# Minibinder substitutions against a Streptomyces polyketide cyclase

The target is a polyketide cyclase from Streptomyces, with the sequence: MAQWNRLVKAPPEDVWSVLSDGRLYSRFVVGTHDTWEEDGKWPAPGAELGFVLKLGPKSYRGRTTSRICEPGRRLELEAKTDLGTARIAFRLEPWGDDTLVIVDEHPLRGPAARWHNTAVDALTRLRHRGMLARLEEVATARGRGAGRGRGADRERGART

The starting minibinder has the sequence: QDYNARLFDIALDALYMVKDELENMEQTDRVKLKLFFTNDMIDAVKYGGEGGLIQALDVFPFIL

This is the structural model for those sequences.
Amino acid sequence: MAQWNRLVKAPPEDVWSVLSDGRLYSRFVVGTHDTWEEDGKWPAPGAELGFVLKLGPKSYRGRTTSRICEPGRRLELEAKTDLGTARIAFRLEPWGDDTLVIVDEHPLRGPAARWHNTAVDALTRLRHRGMLARLEEVATARGRGAGRGRGADRERGART
Amino acid sequence: QDYNARLFDIALDALYMVKDELENMEQTDRVKLKLFFTNDMIDAVKYGGEGGLIQALDVFPFIL
């Protein structure tokens, strides 16, 4: 199980507000791909998101199901495509005025489940680094819209 | 995002290792599909700049 964390410069309620809005997932989990709420009320357990993955000229559809939801603290998802299935777990821990966000992503079934492979781990960590940086950008933008902007002296938000 | 040349090399190394693993498996339709995607991911990283890298990273969990 590959694990990555980031001290996100937003309070837990702002981070959770992003995770609980299924339409925002394309901005941090799937990069430039579309996401939408499909069934149920996201992120209640059993609720589903639809998404599109793009790779060059090709598009692939998948679904994400919420499996565990502890509001403000933990969200575990299961994403499925024709290629395979992955489980993604987010945990939020308060850290002063900020949030320590811990993400684990693990293929549930597939050849890599048995591979002890440092290159696979490195690529997974690279993916999580980008994902958590984008999560911070979305969460801080949401907090600024709600008037809870931080008094930080420098900007590294959405990346210029 | 700040993706540098070392990140592209790391991604390519991992993708070539995954490709080799898949090539050594029984060539079922599912394995062939994963190989097809792995080759497209390699091309995206090599020729698609930061956007290609991001696309490949988004697909990666599903070819495992």
């Amino acid at each position: 199980m590959a694990q990555w964390n980031r001290l996100v410069k937003a309070p837990p309620e702002d981070v959770w507000s992003v995770l609980s809005d299924g339409r925002l997932y394309s901005r941090f989990v799937v990069g430039t791909h579309d996401t939408w709420e499909e069934d149920g009320k996201w992120p209640a357990p059993g609720a589903e998101l639809g998404f599109v993955l793009k790779l060059g000229p090709k598009s692939y559809r998948g679904r994400t199901t919420s499996r565990i939801c502890e509001p403000g603290r933990r969200l575990e998802l299961e994403a499925k495509t024709d290629l395979g299935t992955a489980r993604i777990a987010f945990r939020l821990e308060p850290w002063g005025d900020d949030t320590l966000v811990i993400v684990d992503e693990h293929p549930l079934r597939g050849p890599a489940a048995r591979w002890h492979n440092t290159a696979v781990d490195a690529l997974t960590r690279l993916r999580h680094r980008g994902m958590l940086a984008r999560l911070e950008e979305v969460a801080t933008a949401r907090g600024r819209g709600a008037g809870r902007g931080r008094g930080a002296d420098r900007e590294r938000g959405a990346r210029t | 995002q700040d993706y540098n040349a070392r990140l592209f090399d790391i991604a390519l190394d991992a993708l070539y290792m995954v490709k080799d693993e898949l090539e050594n498996m029984e060539q079922t339709d599912r394995v062939k599909l994963k190989l097809f995607f792995t080759n497209d991911m390699i091309d995206a990283v090599k020729y698609g700049g930061e956007g290609g890298l991001i696309q490949a990273l988004d697909v990666f969990p599903f070819i495992l």

Every structure and binding effect described here is computed, and none is measured.

1. Q: Does A11F, in the binder's first helix, do anything to binding at all? A: Yes, it is predicted to weaken it greatly. Binder A11 only grazes target L123, and with phenylalanine there the candidate cannot be placed reliably on the target. A light contact need not mean spare room, and the ring is probably too large for this spot. The starting design remains the parent sequence.

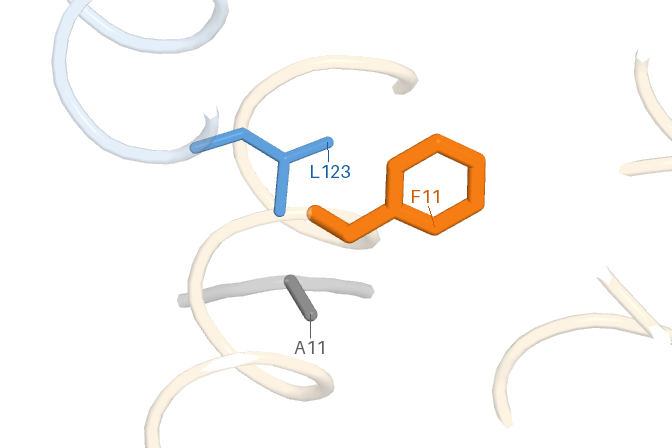
A11F laid onto the parent's pose beside target L123, with the old side chain gray, the new one orange and the target blue. Each close-up shows one of several predicted models, with close polar atoms joined by dashes; the text counts only contacts that most of the models share.

2. Q: Would F36E, in the second helix, be considered an affinity-maturing change? A: No, predicted affinity stays about flat. Binder F36 rests against target K58, and glutamate forms a salt bridge with the same residue. Lysine offers both a hydrocarbon stem and a charged tip, so one kind of contact plausibly replaces the other. Binder A14 also gains contact with target V120, and binder D40 with target K58, to no clear benefit. The parent sequence keeps F36.

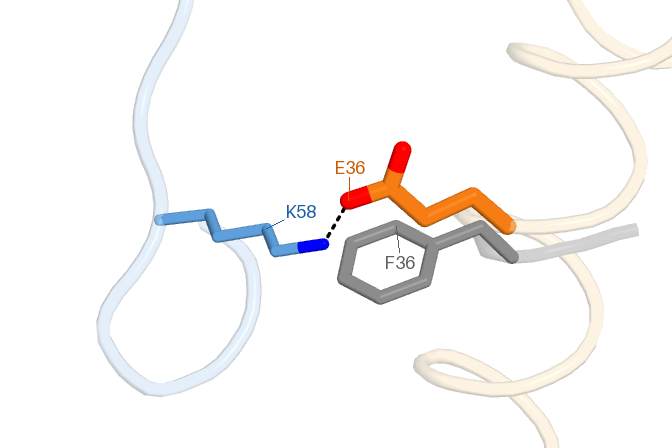
Binder substitution F36E with target K58.

3. Q: Is Q55E, in the third helix, harmful or helpful to the complex with the target? A: Neither; it is modelled as roughly neutral. Binder Q55 lies against target K54 and L55 and hydrogen-bonds to the backbone of target G56, and glutamate preserves all of this. The two side chains are nearly the same shape, which suggests that fit matters more here than the added charge. Q55 stays.

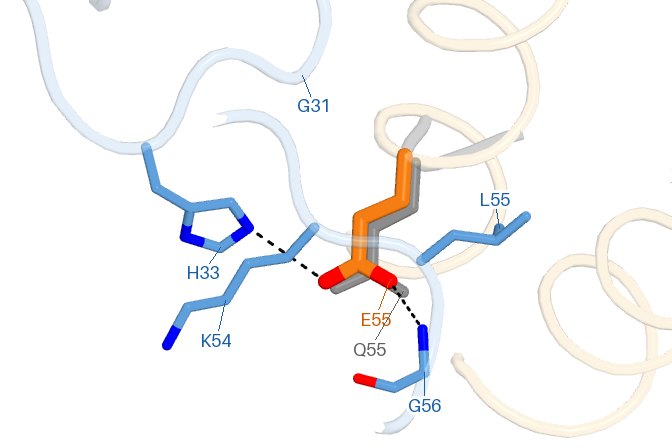
Q55E with target K54, L55 and G56, along with G31 and H33.

4. Q: If we introduce V59R in the third helix, should we expect the binder to improve? A: No, expect a steep decline. Binder V59 makes a hydrophobic contact with target L55, whereas the arginine candidate yields no trustworthy model of the complex. A long, charged side chain is likely to be a poor replacement for a compact, nonpolar one pressed against leucine. The parent sequence keeps V59.

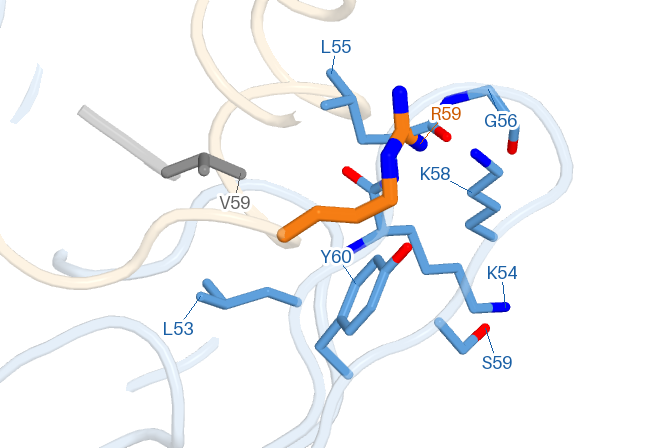
V59R laid onto the parent's pose, with target residues including L53, L55, K58 and Y60.

5. Q: How does binding shift, if at all, with D2Y, in the loop at the binder's N-terminus? A: Predicted binding shifts sharply upward. Binder D2 has no consistent contact with the target. Tyrosine lies against target A133, R134 and E137, hydrogen-bonds to E137, and uses its backbone to hydrogen-bond to target R129. A broad ring with a polar tip seems well suited to this helical surface, which mixes nonpolar and charged groups. Elsewhere, binder Y3 gains a hydrogen bond to the backbone of target L126, and binder F62 gains contact with target T85 and A86. This candidate becomes the parent sequence.

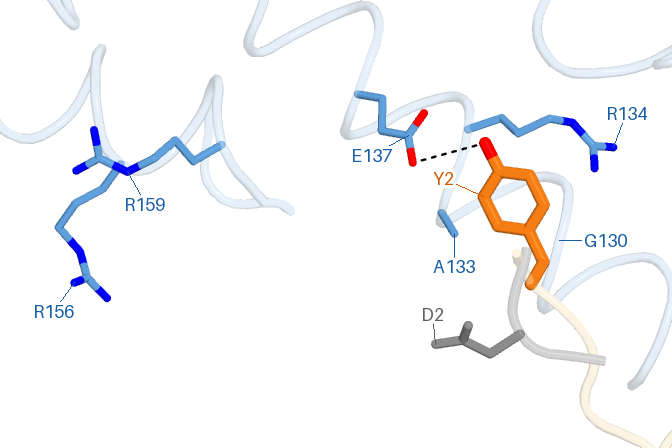
D2Y with target residues including G130, A133, R134 and E137.

6. Q: What does F36K, in the second helix, do to binding? A: It impairs predicted binding. The contact between binder F36 and target K58 disappears, and the new lysine finds no lasting partner. Repulsion between like charges is a reasonable explanation, since phenylalanine and glutamate are both accepted here. Binder Y2 also loses its packing against target A133 and R134 and its hydrogen bond to E137, which may contribute, although binder M17 gains contact with target N117. F36 is retained.

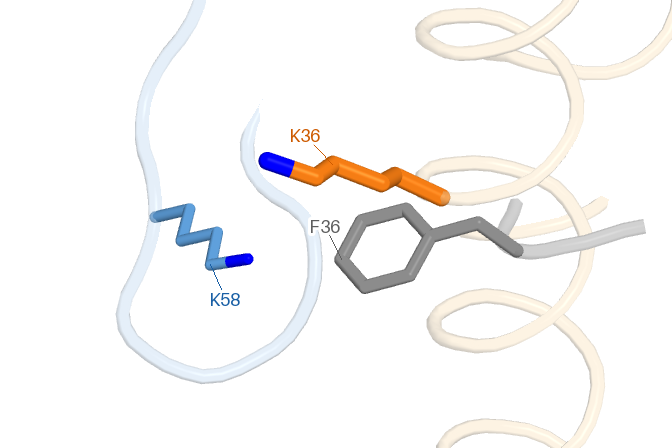
Binder substitution F36K with target K58.

7. Q: Does P61V, in the third helix, have any effect on binding? A: Yes, it weakens computed binding considerably. In the parent sequence, binder P61 sits against target R127; valine touches target A86 and E105 instead. Binder Y2 again loses its packing against target A133 and R134 and its hydrogen bond to E137. New contact between binder M25 and target W115, and a hydrogen bond from the backbone of binder D58 to target R127, do not make up the difference. Proline may set a local backbone shape that seats the whole binder, and it stays.

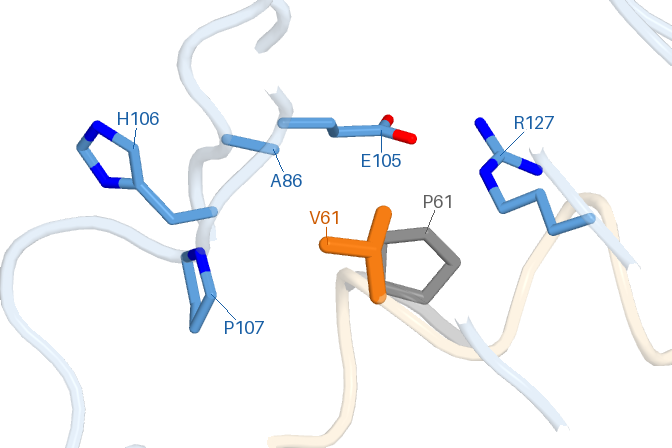
P61V with target A86, E105, H106, P107 and R127.

8. Q: Would P61N, at the same position, count as an affinity-maturing change? A: No, it is predicted to erode affinity severely. Where binder P61 meets target R127 in the parent sequence, asparagine leaves the candidate without a dependable bound arrangement. Both a nonpolar and a polar replacement fare badly, which points to proline's compact ring or its backbone constraint as the useful feature. The parent sequence keeps P61.

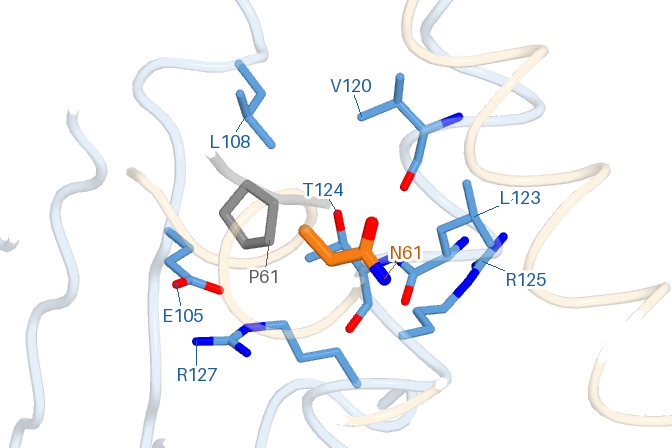
P61N laid onto the parent's pose, with target residues including E105, T124 and R127.

9. Q: Is I54S, in the third helix, harmful or helpful to the complex? A: Very harmful, according to the prediction. Binder I54 rests on target G31, and with serine the binder's position on the target becomes uncertain. Glycine has no side chain, so isoleucine can lie close against the target's loop backbone. Serine is probably too small and polar to cover that surface. I54 stays.

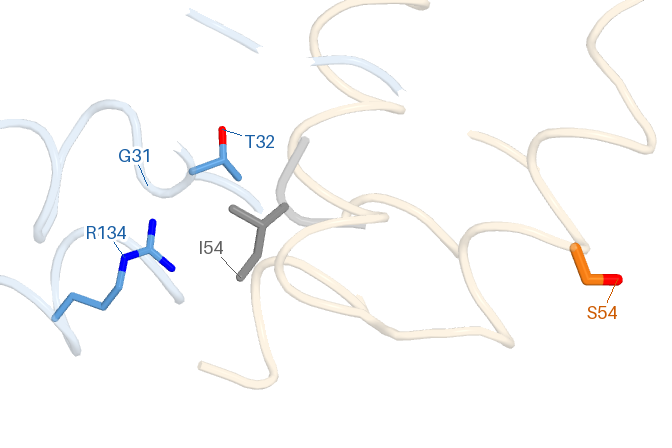
I54S laid onto the parent's pose, with target G31, T32 and R134.

10. Q: If we introduce A14V in the first helix, should we expect an improvement? A: No, expect a large decline. Binder A14 fits against A119 and L123 on a target helix, and the valine candidate gives no convincing complex. Closely packed helices often leave room for only a methyl group. Valine's branch may crowd that space, and it is also less favorable to helix formation. The parent sequence keeps A14.

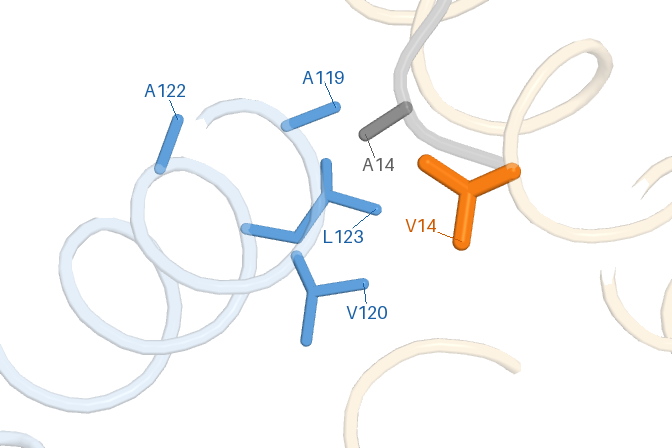
A14V with target A119, V120, A122 and L123.

11. Q: Can you tell how binding shifts, if at all, with A14M? A: It shifts far downward in the prediction. Methionine is flexible and comfortable in helices, yet putting it where binder A14 meets target A119 and L123 also leaves the binding mode unresolved. Valine and methionine are both larger than alanine, so limited space is the simplest reading of the pair. A14 stays.

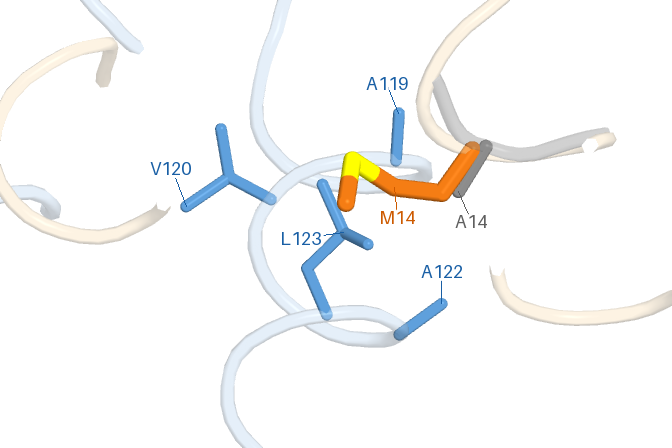
A14M laid onto the parent's pose, with target A119, V120, A122 and L123.

12. Q: What does G51N, in the third helix, do to binding? A: It greatly enhances predicted binding. Binder G51 only brushes target T32, and asparagine makes no persistent target contact, so the local contacts do not explain the gain. Farther along, binder L64 acquires a backbone-to-backbone hydrogen bond with target A112. Replacing a flexible glycine might steady the third helix and help position the C-terminus, though this is conjecture. The candidate, carrying D2Y and G51N, becomes the parent sequence.

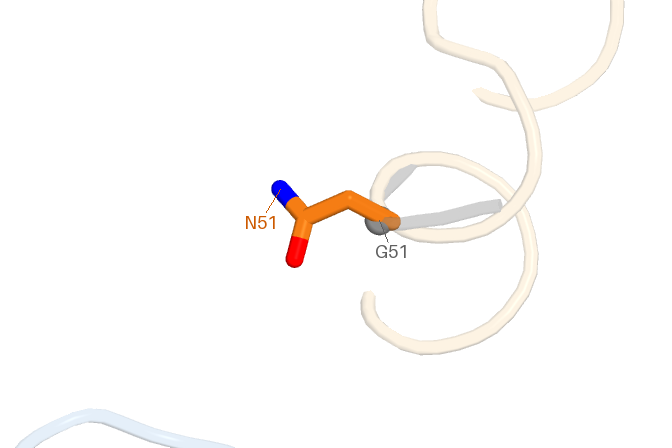
G51N, with no target residue near enough to be drawn.

13. Q: Does L7D, in the first helix, do anything to binding at all? A: Not really, it is predicted to be about neutral. Binder L7 leans on target L126 and R129. Aspartate keeps the contact with L126 and forms a salt bridge with R129, so charge pairing appears to compensate for the smaller nonpolar surface. The parent sequence keeps L7.

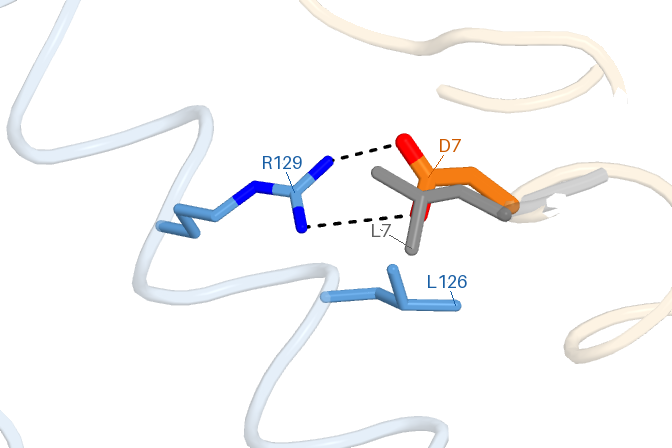
L7D with target L126 and R129.

14. Q: Would L57W, in the third helix, be considered affinity-maturing? A: No, it sharply erodes modelled affinity. Binder L57 nestles among target L123, L126 and R127, and its backbone hydrogen-bonds to R127. With tryptophan, no reliable placement emerges. Both residues are hydrophobic, so the likely problem is a large, rigid ring system in a space that fits leucine. L57 stays.

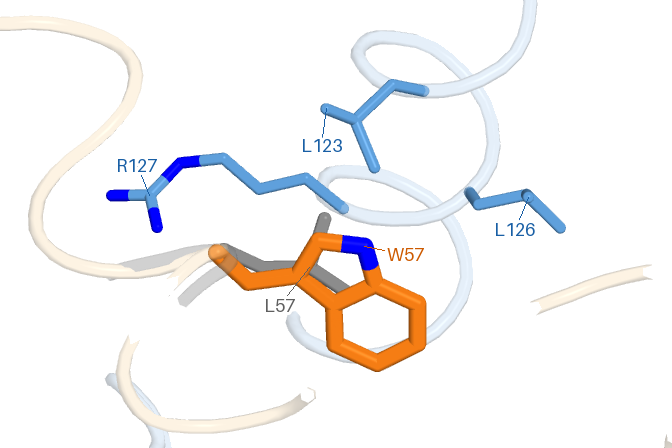
L57W with target L123, L126 and R127.

15. Q: Is I63V, at the end of the third helix, harmful or helpful to the complex? A: Neither; the computed effect is roughly neutral. Binder I63 scarcely reaches target L83, while valine settles against it. Other contacts reshuffle: binder I10 gains target L126, and binder F60 trades target V120 for T124 and R127. Meanwhile, binder Y2 loses its backbone hydrogen bond to target R129, and binder L64 loses contact with target P107. The gains and losses seem to cancel, and I63 is retained.

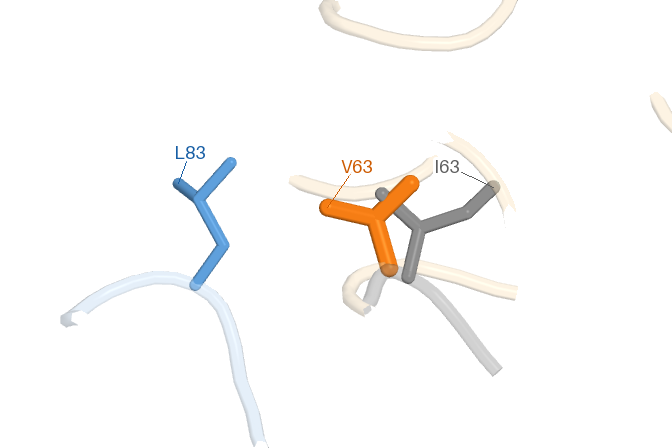
I63V with target L83.

16. Q: If we introduce Q55Y in the third helix, should we expect the binder to improve? A: No, expect a marked decline. Binder Q55 fits against target K54 and L55 and hydrogen-bonds to the backbone of target G56, but the tyrosine candidate has no well-defined bound position. Since glutamate is tolerated here, the site probably accepts a slender polar side chain and cannot accommodate a bulky aromatic one in the same geometry. The parent sequence keeps Q55.

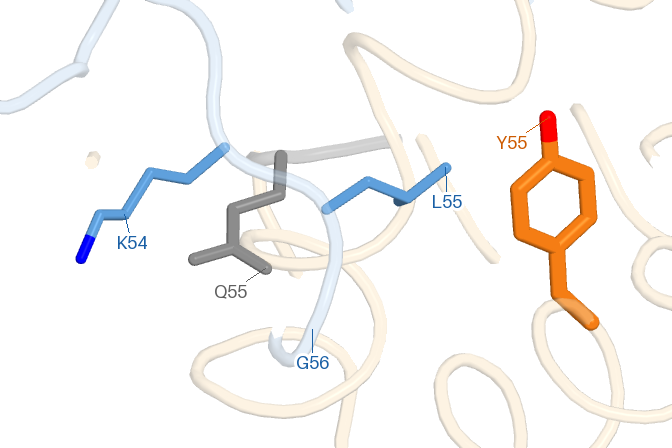
Q55Y laid onto the parent's pose, with target K54, L55 and G56.

17. Q: How does binding shift, if at all, with D58Y in the third helix? A: Predicted binding shifts steeply downward. Binder D58 touches target V30 and forms a salt bridge with target R127, while the tyrosine candidate cannot be modelled on the target with confidence. The substitution removes a negative charge and adds bulk, and either could be responsible. D58 stays.

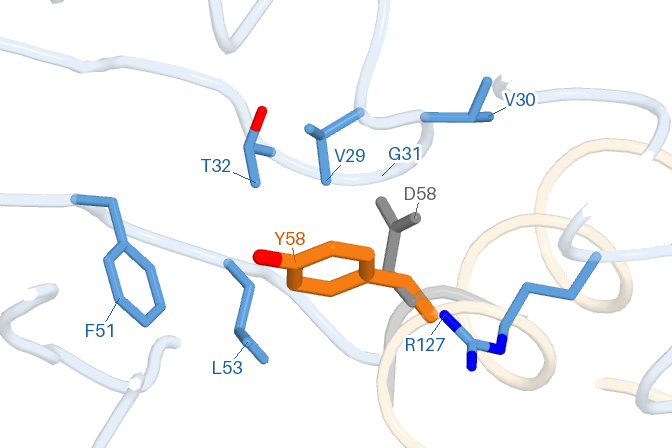
D58Y with target residues including V30, G31, F51, L53 and R127.

The best design overall carries D2Y and G51N. Its modelled interface is confident, and it is predicted to bind far better than the starting design.

Its sequence is: QYYNARLFDIALDALYMVKDELENMEQTDRVKLKLFFTNDMIDAVKYGGENGLIQALDVFPFIL

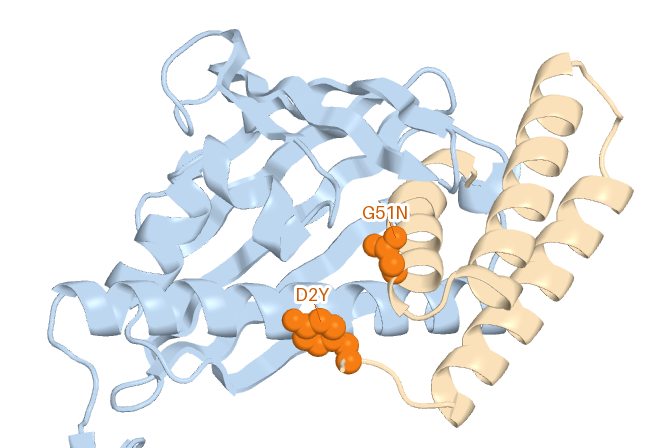
The whole final complex, with the target pale blue, the binder pale orange, and binder side chains Y2 and N51 as orange spheres.

The predictions favor a binder whose third helix fits closely against the target. On that helix they favor aliphatic side chains at I54, L57 and V59, facing target G31, the L123, L126 and R127 patch, and L55 respectively. They also favor glutamine or glutamate at binder position 55 to reach the backbone of target G56, aspartate at 58 to pair with target R127, and proline at 61. Binder F60, F62 and L64 add nonpolar contacts in the model, although no candidate tests them.

Elsewhere on the binder, the predictions favor tyrosine at position 2, against target A133, R134 and E137, and asparagine over glycine at 51, even without a direct contact. Binder positions 11 and 14, beside target L123, do best as small alanines. Binder positions 7 and 36, facing target R129 and K58 respectively, accept either their hydrophobic residue or an acidic one.

The changes to avoid in the binder, by these predictions, are added bulk at 11 and 14, large aromatic rings at 55, 57 and 58, positive charge at 36 and 59, a small polar residue at 54, and loss of the proline at 61.